A tyrosine sits on a β-strand of ribosome-binding factor A from Bacteroidota, with an arginine and an aspartate nearby. This patch and the helices around it form the site for a designed nanobody.

The target: MESTRQKKVSKVYQQELGIYFQRNGSSFAKGGMITVTAVRVSPDLGVAKVYLSIFAVADKQAVLKEIKERDWEVRKYLASERPEMRVVPELQFYIDDSLDHIERIDELLKGG

The starting nanobody: EVQLVESGGGLVEAGGSLRLSCVASGLVSDLNIMAWFRQVPGQEREFVSHIAIGSDQTYYADSVKGRFTISRDNAKNAMYLQMNELKPDDTAVYYCAATTLEEDEDGDDFFSAFWGQGTQVTVSS

Modelled complex:
Amino acid sequence: MESTRQKKVSKVYQQELGIYFQRNGSSFAKGGMITVTAVRVSPDLGVAKVYLSIFAVADKQAVLKEIKERDWEVRKYLASERPEMRVVPELQFYIDDSLDHIERIDELLKGG
Amino acid sequence: EVQLVESGGGLVEAGGSLRLSCVASGLVSDLNIMAWFRQVPGQEREFVSHIAIGSDQTYYADSVKGRFTISRDNAKNAMYLQMNELKPDDTAVYYCAATTLEEDEDGDDFFSAFWGQGTQVTVSS
């Protein structure tokens, strides 16, 4: 269960990272969209799990890999936008495929 | 568990407007995204728009940009899709979708997705 401080910090990072990927997502996913669906921070606030929904791309894993390789750009953005947070957390990026599961079920029903 | 109920569909002439509503109920505290999809029979479900609950950031499919506007009312757990300058190609069943991020017994994160029943939008020429 997240503490009140963890929830507050998670909201801040979700907002800032959402803006970042809205502005810069095309550099990672040409023709696609990247949405920050959730952020969860560790109890010591040193790690942030960032969940991304990636649409309209053929290879979501390739996009995720590039985001991980360019992690320093994302962390630089956070440092510049929220200098009052003295330490920028380690970012761990994951794909949110929850809506894909529903679409897969629809495909199975159609193929029936 | 989250229940989603759409409303606001109907028959409208090309160039007209409709406003769709989606109300979420149940365990809504963990909602991350609410979204609109649409489907024409015999075709795959098409993404239309979504809104991130925490940031209110919005995304739109290219086919609807500038014509459709997604918004929400946090107090009512409701999402709206204002559809202007409607075209016959917008004819479809429109589905509300939502996702949640939850923790299991071991503290691991997992996602759930929920869908509404759909509301028919028909645009006549």

Residues are numbered sequentially along each chain, not by an antibody scheme. Every structure and effect described here is a model's prediction, untested by experiment. All mutations are in the binder, and each mutant is built on and compared with the current lead, which changes only when a mutant does better.

What does Y59F do? In CDR2, Y59 hydrogen-bonds to the backbone of target Q22 and I34 and lies against M33. The modelled interface is essentially unchanged, so the starting design stays. F59 loses the hydrogen bonds but rests on target M33 and F55, and this nonpolar contact may make up for the missing hydroxyl.

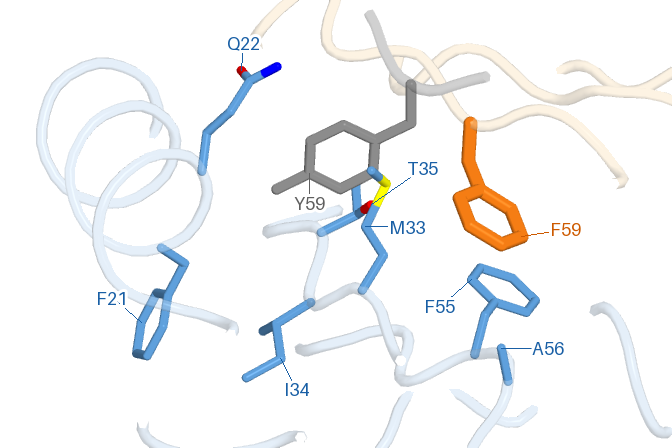
Y59F near target Q22, M33, I34 and F55, with the old side chain gray, the new one orange and target residues blue. These views use one predicted model apiece and draw its polar contacts as dashes; some don't hold up in repeat predictions, and the text doesn't count them.

How does Q57Y fare? Q57, also in CDR2, lies along a target helix at G18 and I19, hydrogen-bonding to Q22 and the G18 backbone. The modelled interface improves greatly, and this mutant becomes the current lead. The binder shifts, and Y57 covers target Q15 and G18 while hydrogen-bonding to the I19 backbone. Glycine leaves an open patch on a helix, which a flat ring probably fills better than glutamine does.

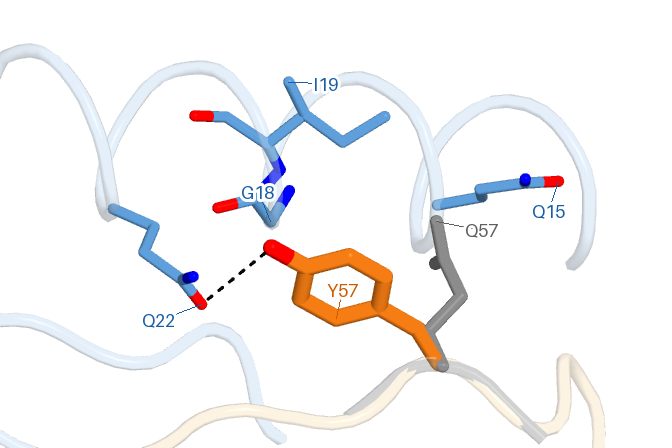
Q57Y beside target Q15, G18, I19 and Q22, with the old binder overlaid on the new pose.

What about S55T/F111W/S112L/A113L? S55 in CDR2 touches target K11 and hydrogen-bonds to Q14. In CDR3, F111 meets target A38, Y51 and D96, A113 meets S98 and L99, and S112 has no steady partner. The set is computed to be strongly unfavorable. T55 loses the hydrogen bond, W111 reaches target S98, and L113 moves to I102 as the pose shifts. Added bulk in CDR3 may displace the binder, but no single mutation can be blamed.

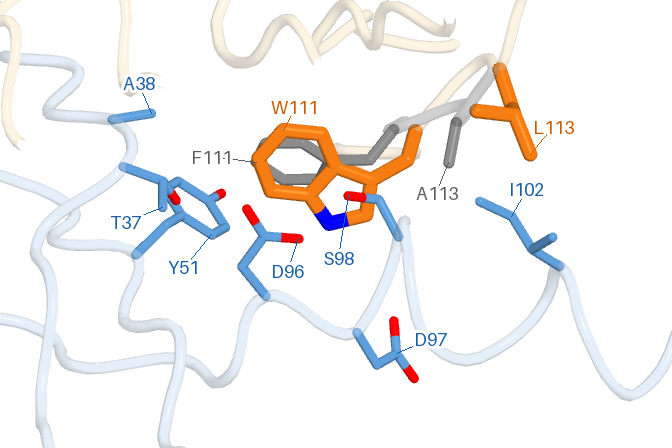
F111W and A113L with target Y51, D96, S98 and I102.

What follows from N32L/Y59K/D109W/F111A? N32 in CDR1 hydrogen-bonds to the target T37 backbone, and Y59 spans Q22 and M33 to T35. In CDR3, D109 forms a salt bridge with target R40 and, like F111, touches Y51. The modelled interface deteriorates sharply, and no reliable pose emerges. Removing two aromatic rings and a charge pair together plausibly takes away too much support.

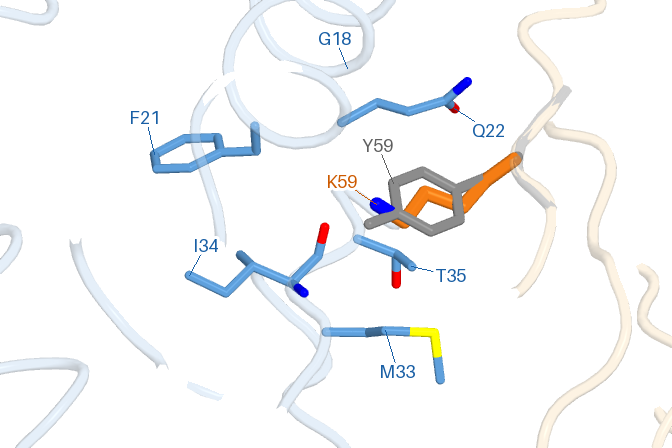
Y59K overlaid on the earlier pose, near target Q22, M33, I34 and T35.

What does A113L do alone? The small alanine sits against target S98 and L99, on another helix. This mutation is computed to be highly unfavorable, leaving the binder's placement uncertain. Leucine may lack room as the current lead sits against this helix, and could have contributed to the earlier loss with S55T/F111W/S112L/A113L.

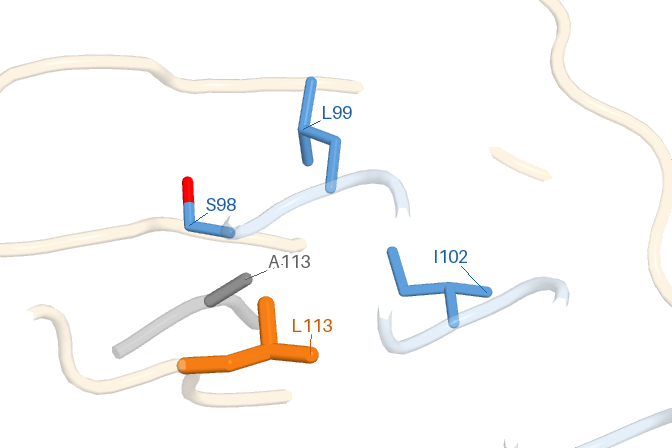
A113L beside target S98, L99 and I102.

How does the site take I33N/E102V/F111W? I33 in CDR1 rests on target T37, E102 in CDR3 has no lasting contact, and F111 lies against A38, Y51 and D96. The modelled interface improves, and all three mutations enter the current lead. In a shifted pose, N33 keeps target T37 and adds a hydrogen bond to D96, W111 covers Y51, D96 and S98, and V102 grazes R40. A polar partner for the aspartate and a broader ring beside the tyrosine both make chemical sense, though their shares cannot be separated.

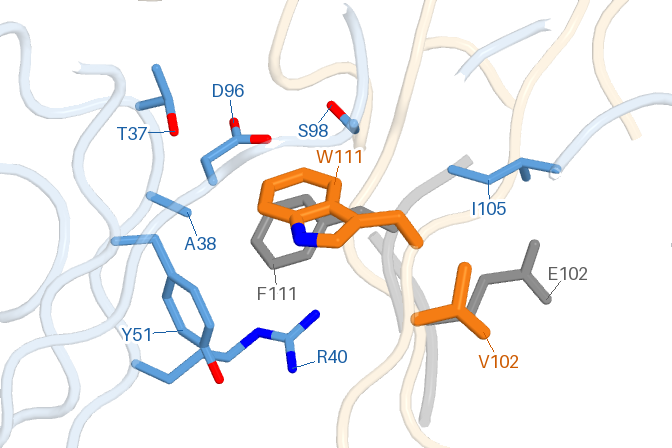
F111W and E102V with target R40, Y51, D96 and S98.

Does I53T matter? I53 in CDR2 hydrogen-bonds to target Q14 through its backbone. The modelled interface holds about level, and the mutation is not kept. T53 has no steady contact, while binder N33 picks up target L99. The isoleucine side chain apparently contributes little.

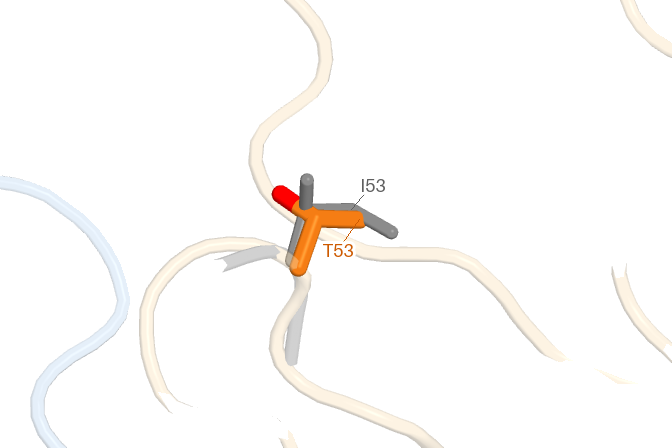
I53T, with no target residue close enough to be drawn.

What happens with N32D/A52F/Y59H? N32 bonds to the target T37 backbone, A52 in CDR2 skims the strand from T35 to T37, and Y59 now leans on F55. The result is computed to be very unfavorable, with no dependable pose. A phenyl ring so close to the strand could crowd it, though the other mutations may also count.

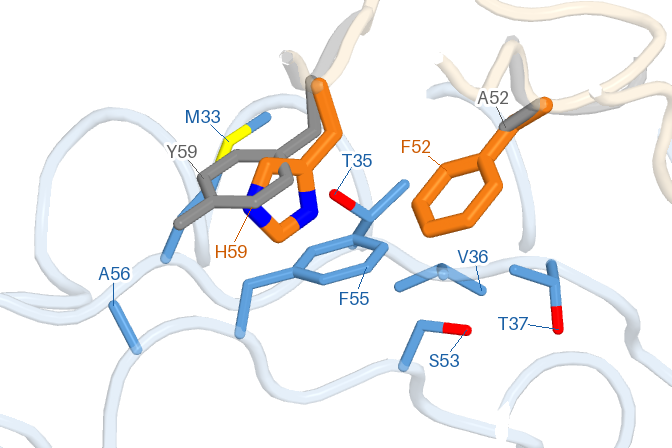
Y59H and A52F overlaid on the earlier pose, near target M33, T35, V36, T37 and F55.

And T99L/L101W/A113M/F114V, all in CDR3? T99 hydrogen-bonds to target S98, L101 lies on R40 and Y51, A113 touches I102 and I105, and F114 brushes I102. The modelled interface deteriorates severely, and the binder finds no convincing position. Three contacting side chains grow and the threonine hydroxyl disappears, so crowding and a lost hydrogen bond are both plausible causes.

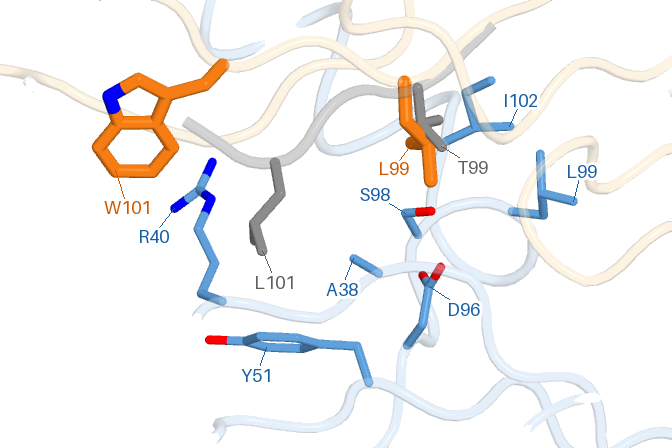
T99L and L101W overlaid on the earlier pose, near target R40, Y51, S98 and L99.

What comes of G54L? This CDR2 glycine makes no steady contact with the target. The mutation is computed to be roughly neutral and is set aside. L54 reaches target K11 and Q14, so there is room for it, but touching these flexible polar side chains seems to add little by itself.

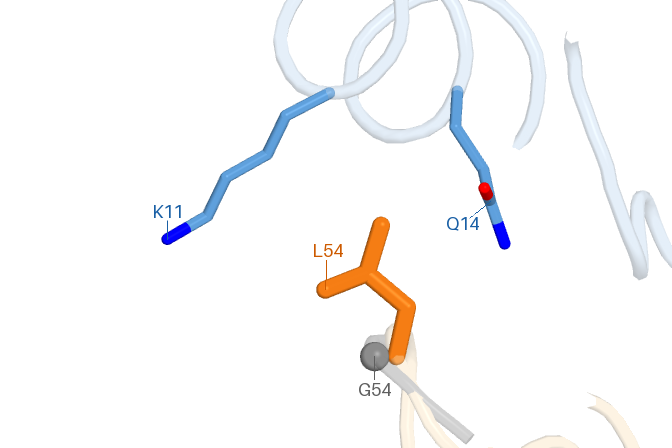
G54L next to target K11 and Q14.

How does N32L/Y59F/V102E compare? N32 bonds to the target T37 backbone, Y59 rests on F55, and V102 lightly touches R40. The modelled interface deteriorates. As the pose shifts, L32 only skims target A38 and R40, F59 moves to Q22 and M33 to T35, and E102 finds no partner. Binder N33 takes over the bond to T37 but gives up target D96, an exchange that may be part of the cost.

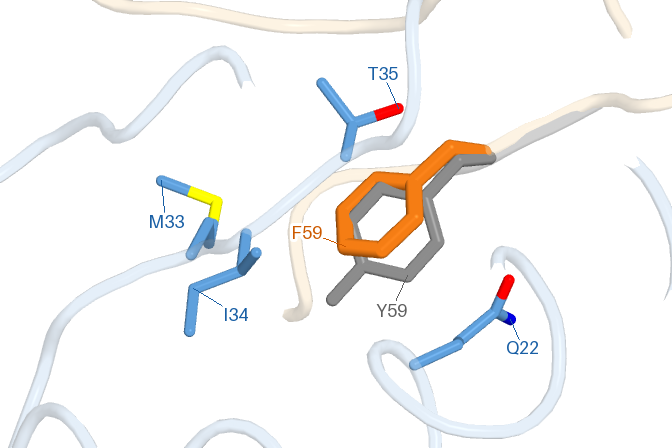
Y59F with target Q22, M33, I34 and T35, the old binder overlaid on the new pose.

What is the effect of N32D/S55T/S112Q? N32 has its bond to target T37, while S55 only grazes V36, and S112 grazes I105 and L109. The modelled interface neither gains nor loses appreciably, so the current lead stands. T55 meets target Q14, and Q112 has no steady contact. D32 forms a salt bridge with target R40 while binder D109 loses its own, suggesting that one acid simply replaces the other.

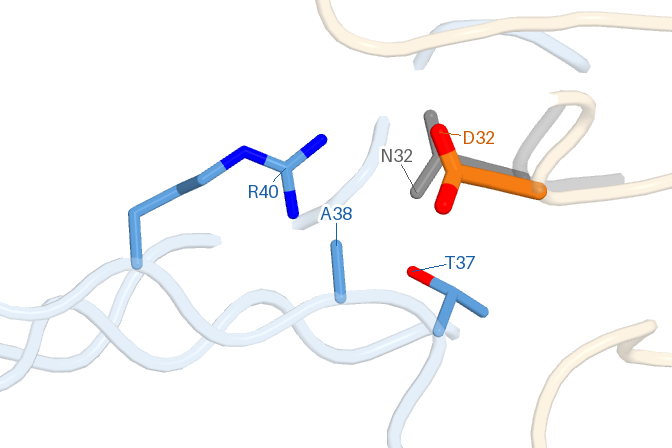
N32D near target T37, A38 and R40.

Where does Y57F/V102E/W111F/A113I take the design? Y57 lies on target G18, Q22 and T35, V102 is just within reach of R40, W111 covers Y51, D96 and S98, and A113 meets I102 and I105. The combination is computed to be strongly unfavorable. Both phenylalanines keep similar neighbors and E102 stays near target R40, but I113 only brushes S98, the pose shifts, and binder T99 loses its hydrogen bond to target S98. A disturbed fit against that helix may matter, although the cause is not isolated.

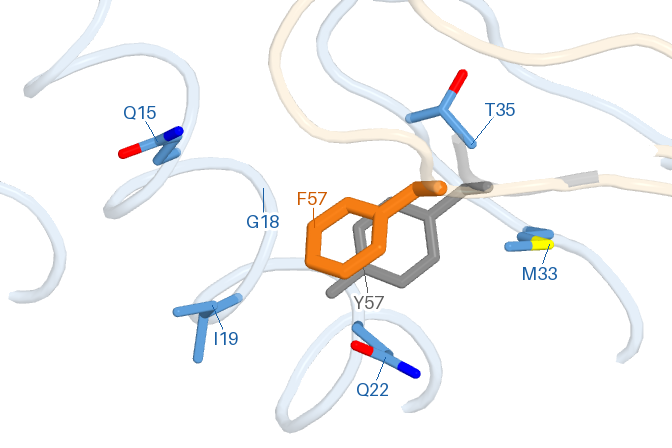
Y57F beside target G18, I19 and Q22.

Does L101I make a difference? L101 lies against target R40 and Y51, and its backbone hydrogen-bonds to R40. The swap is computed to be about neutral and is not adopted. I101 keeps both neighbors without the hydrogen bond, and binder E103 gains a salt bridge to target R40. Either aliphatic side chain seems to fit.

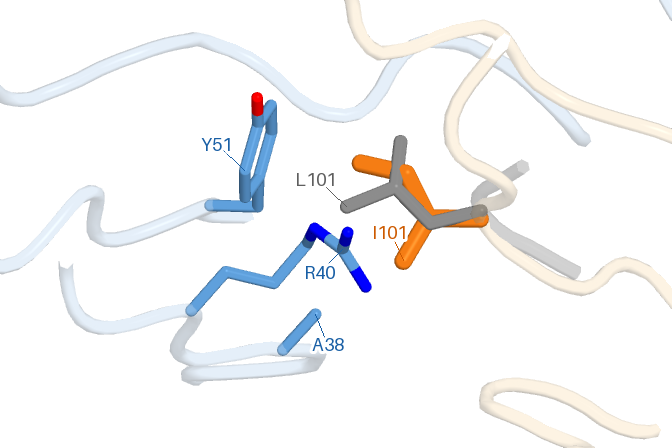
L101I with target A38, R40 and Y51.

What does G54L/S55T/S112K/A113L bring? G54 has no steady partner, S55 skims target V36, S112 skims I105 and L109, and A113 sits on I102 and I105. The set is computed to be favorable, and all four mutations join the current lead. L54 lies across target K11, Q14 and Q15, T55 brushes Q14 and Q15, K112 has no lasting contact, and L113 lightly touches S98, L99, H101 and I102.

G54L was neutral alone and A113L was harmful in an earlier lead, so context appears to matter. The pose has shifted since then, perhaps making room for L113, but the contacts do not reveal which mutation brings the gain.

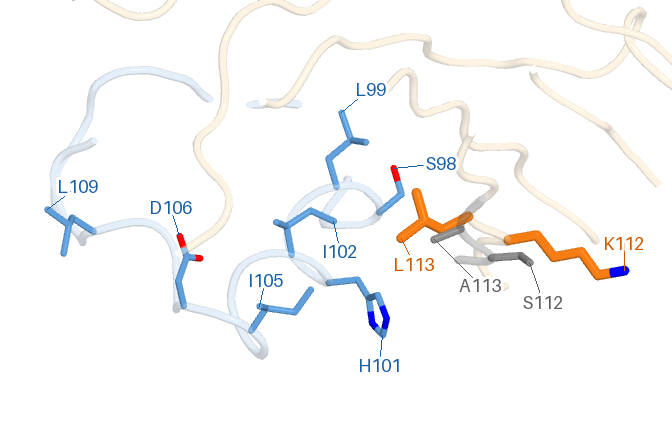
A113L and S112K along target S98, L99, H101, I102 and I105.

How is T99H received? T99 hydrogen-bonds to target S98 and nestles against S98 and L99. The modelled interface deteriorates drastically, with no trustworthy pose. Histidine can also form hydrogen bonds, but its ring is probably too large or wrongly shaped for this spot. The earlier loss in a mutant containing T99L fits that reading.

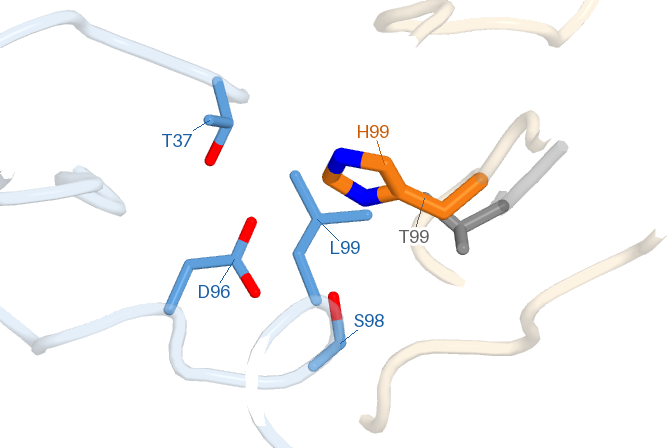
T99H near target T37, D96, S98 and L99.

What changes with L54E? L54 stretches over target K11, Q14 and Q15. The modelled interface stays much the same, and leucine is retained. E54 still touches target K11 and Q14, and a backbone hydrogen bond links it to Q15. No salt bridge to the lysine appears, and the position seems indifferent to this change of charge.

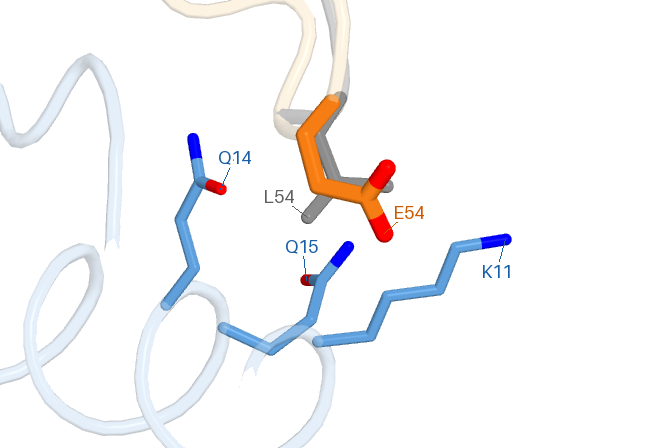
L54E beside target K11, Q14 and Q15.

What results from N32G/L54T/Y59F? N32 bonds to the target T37 backbone, L54 covers K11, Q14 and Q15, and Y59 rests on M33 and F55. This mutant is computed to be highly unfavorable and has no well-defined pose. Position 54 has tolerated other residues and Y59F was neutral in the starting design, so suspicion falls on N32G, which removes a side chain and may loosen CDR1. It is not tested alone, however.

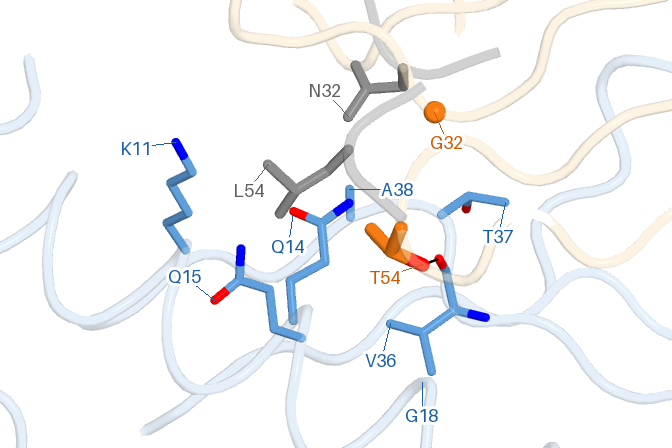
L54T and N32G overlaid on the earlier pose, near target K11, Q14, Q15 and T37.

The best design overall carries I33N/G54L/S55T/Q57Y/E102V/F111W/S112K/A113L. Its interface is confidently modelled and is predicted to be far better than that of the starting nanobody.

Its sequence: EVQLVESGGGLVEAGGSLRLSCVASGLVSDLNNMAWFRQVPGQEREFVSHIAILTDYTYYADSVKGRFTISRDNAKNAMYLQMNELKPDDTAVYYCAATTLVEDEDGDDFWKLFWGQGTQVTVSS

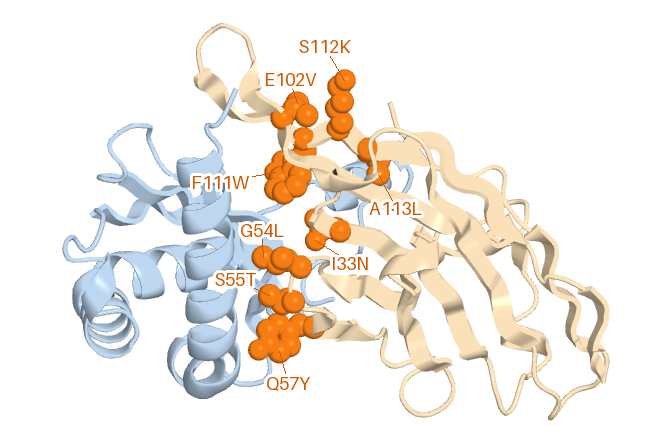
The final complex, with the target pale blue, the binder pale orange and side chains that differ from the start as orange spheres.

For this target, the predictions favor an aromatic ring at binder position 57 over target G18, with tyrosine giving the only gain traced to a single mutation. Around target Y51, they favor an aliphatic residue at binder 101, a large ring at 111 and an acid at 109, which pairs with target R40 and K49 in the final model. Asparagines at binder 32 and 33 supply hydrogen bonds to the target's T37 backbone and D96, and an aromatic residue at 59 covers target M33 and F55. Small, polar T99 suits target S98, while the binder's framework F37 and W115 lie against the hydrophobic I102.

The predictions argue against enlarging binder position 99 and, less certainly, against bulk at 52 or leucine or glycine at 32. Larger residues at 113 are risky and work here only in one combination. Binder positions 53 and 54 are permissive, and a new contact or salt bridge does not in itself raise predicted binding, especially when it displaces an existing one.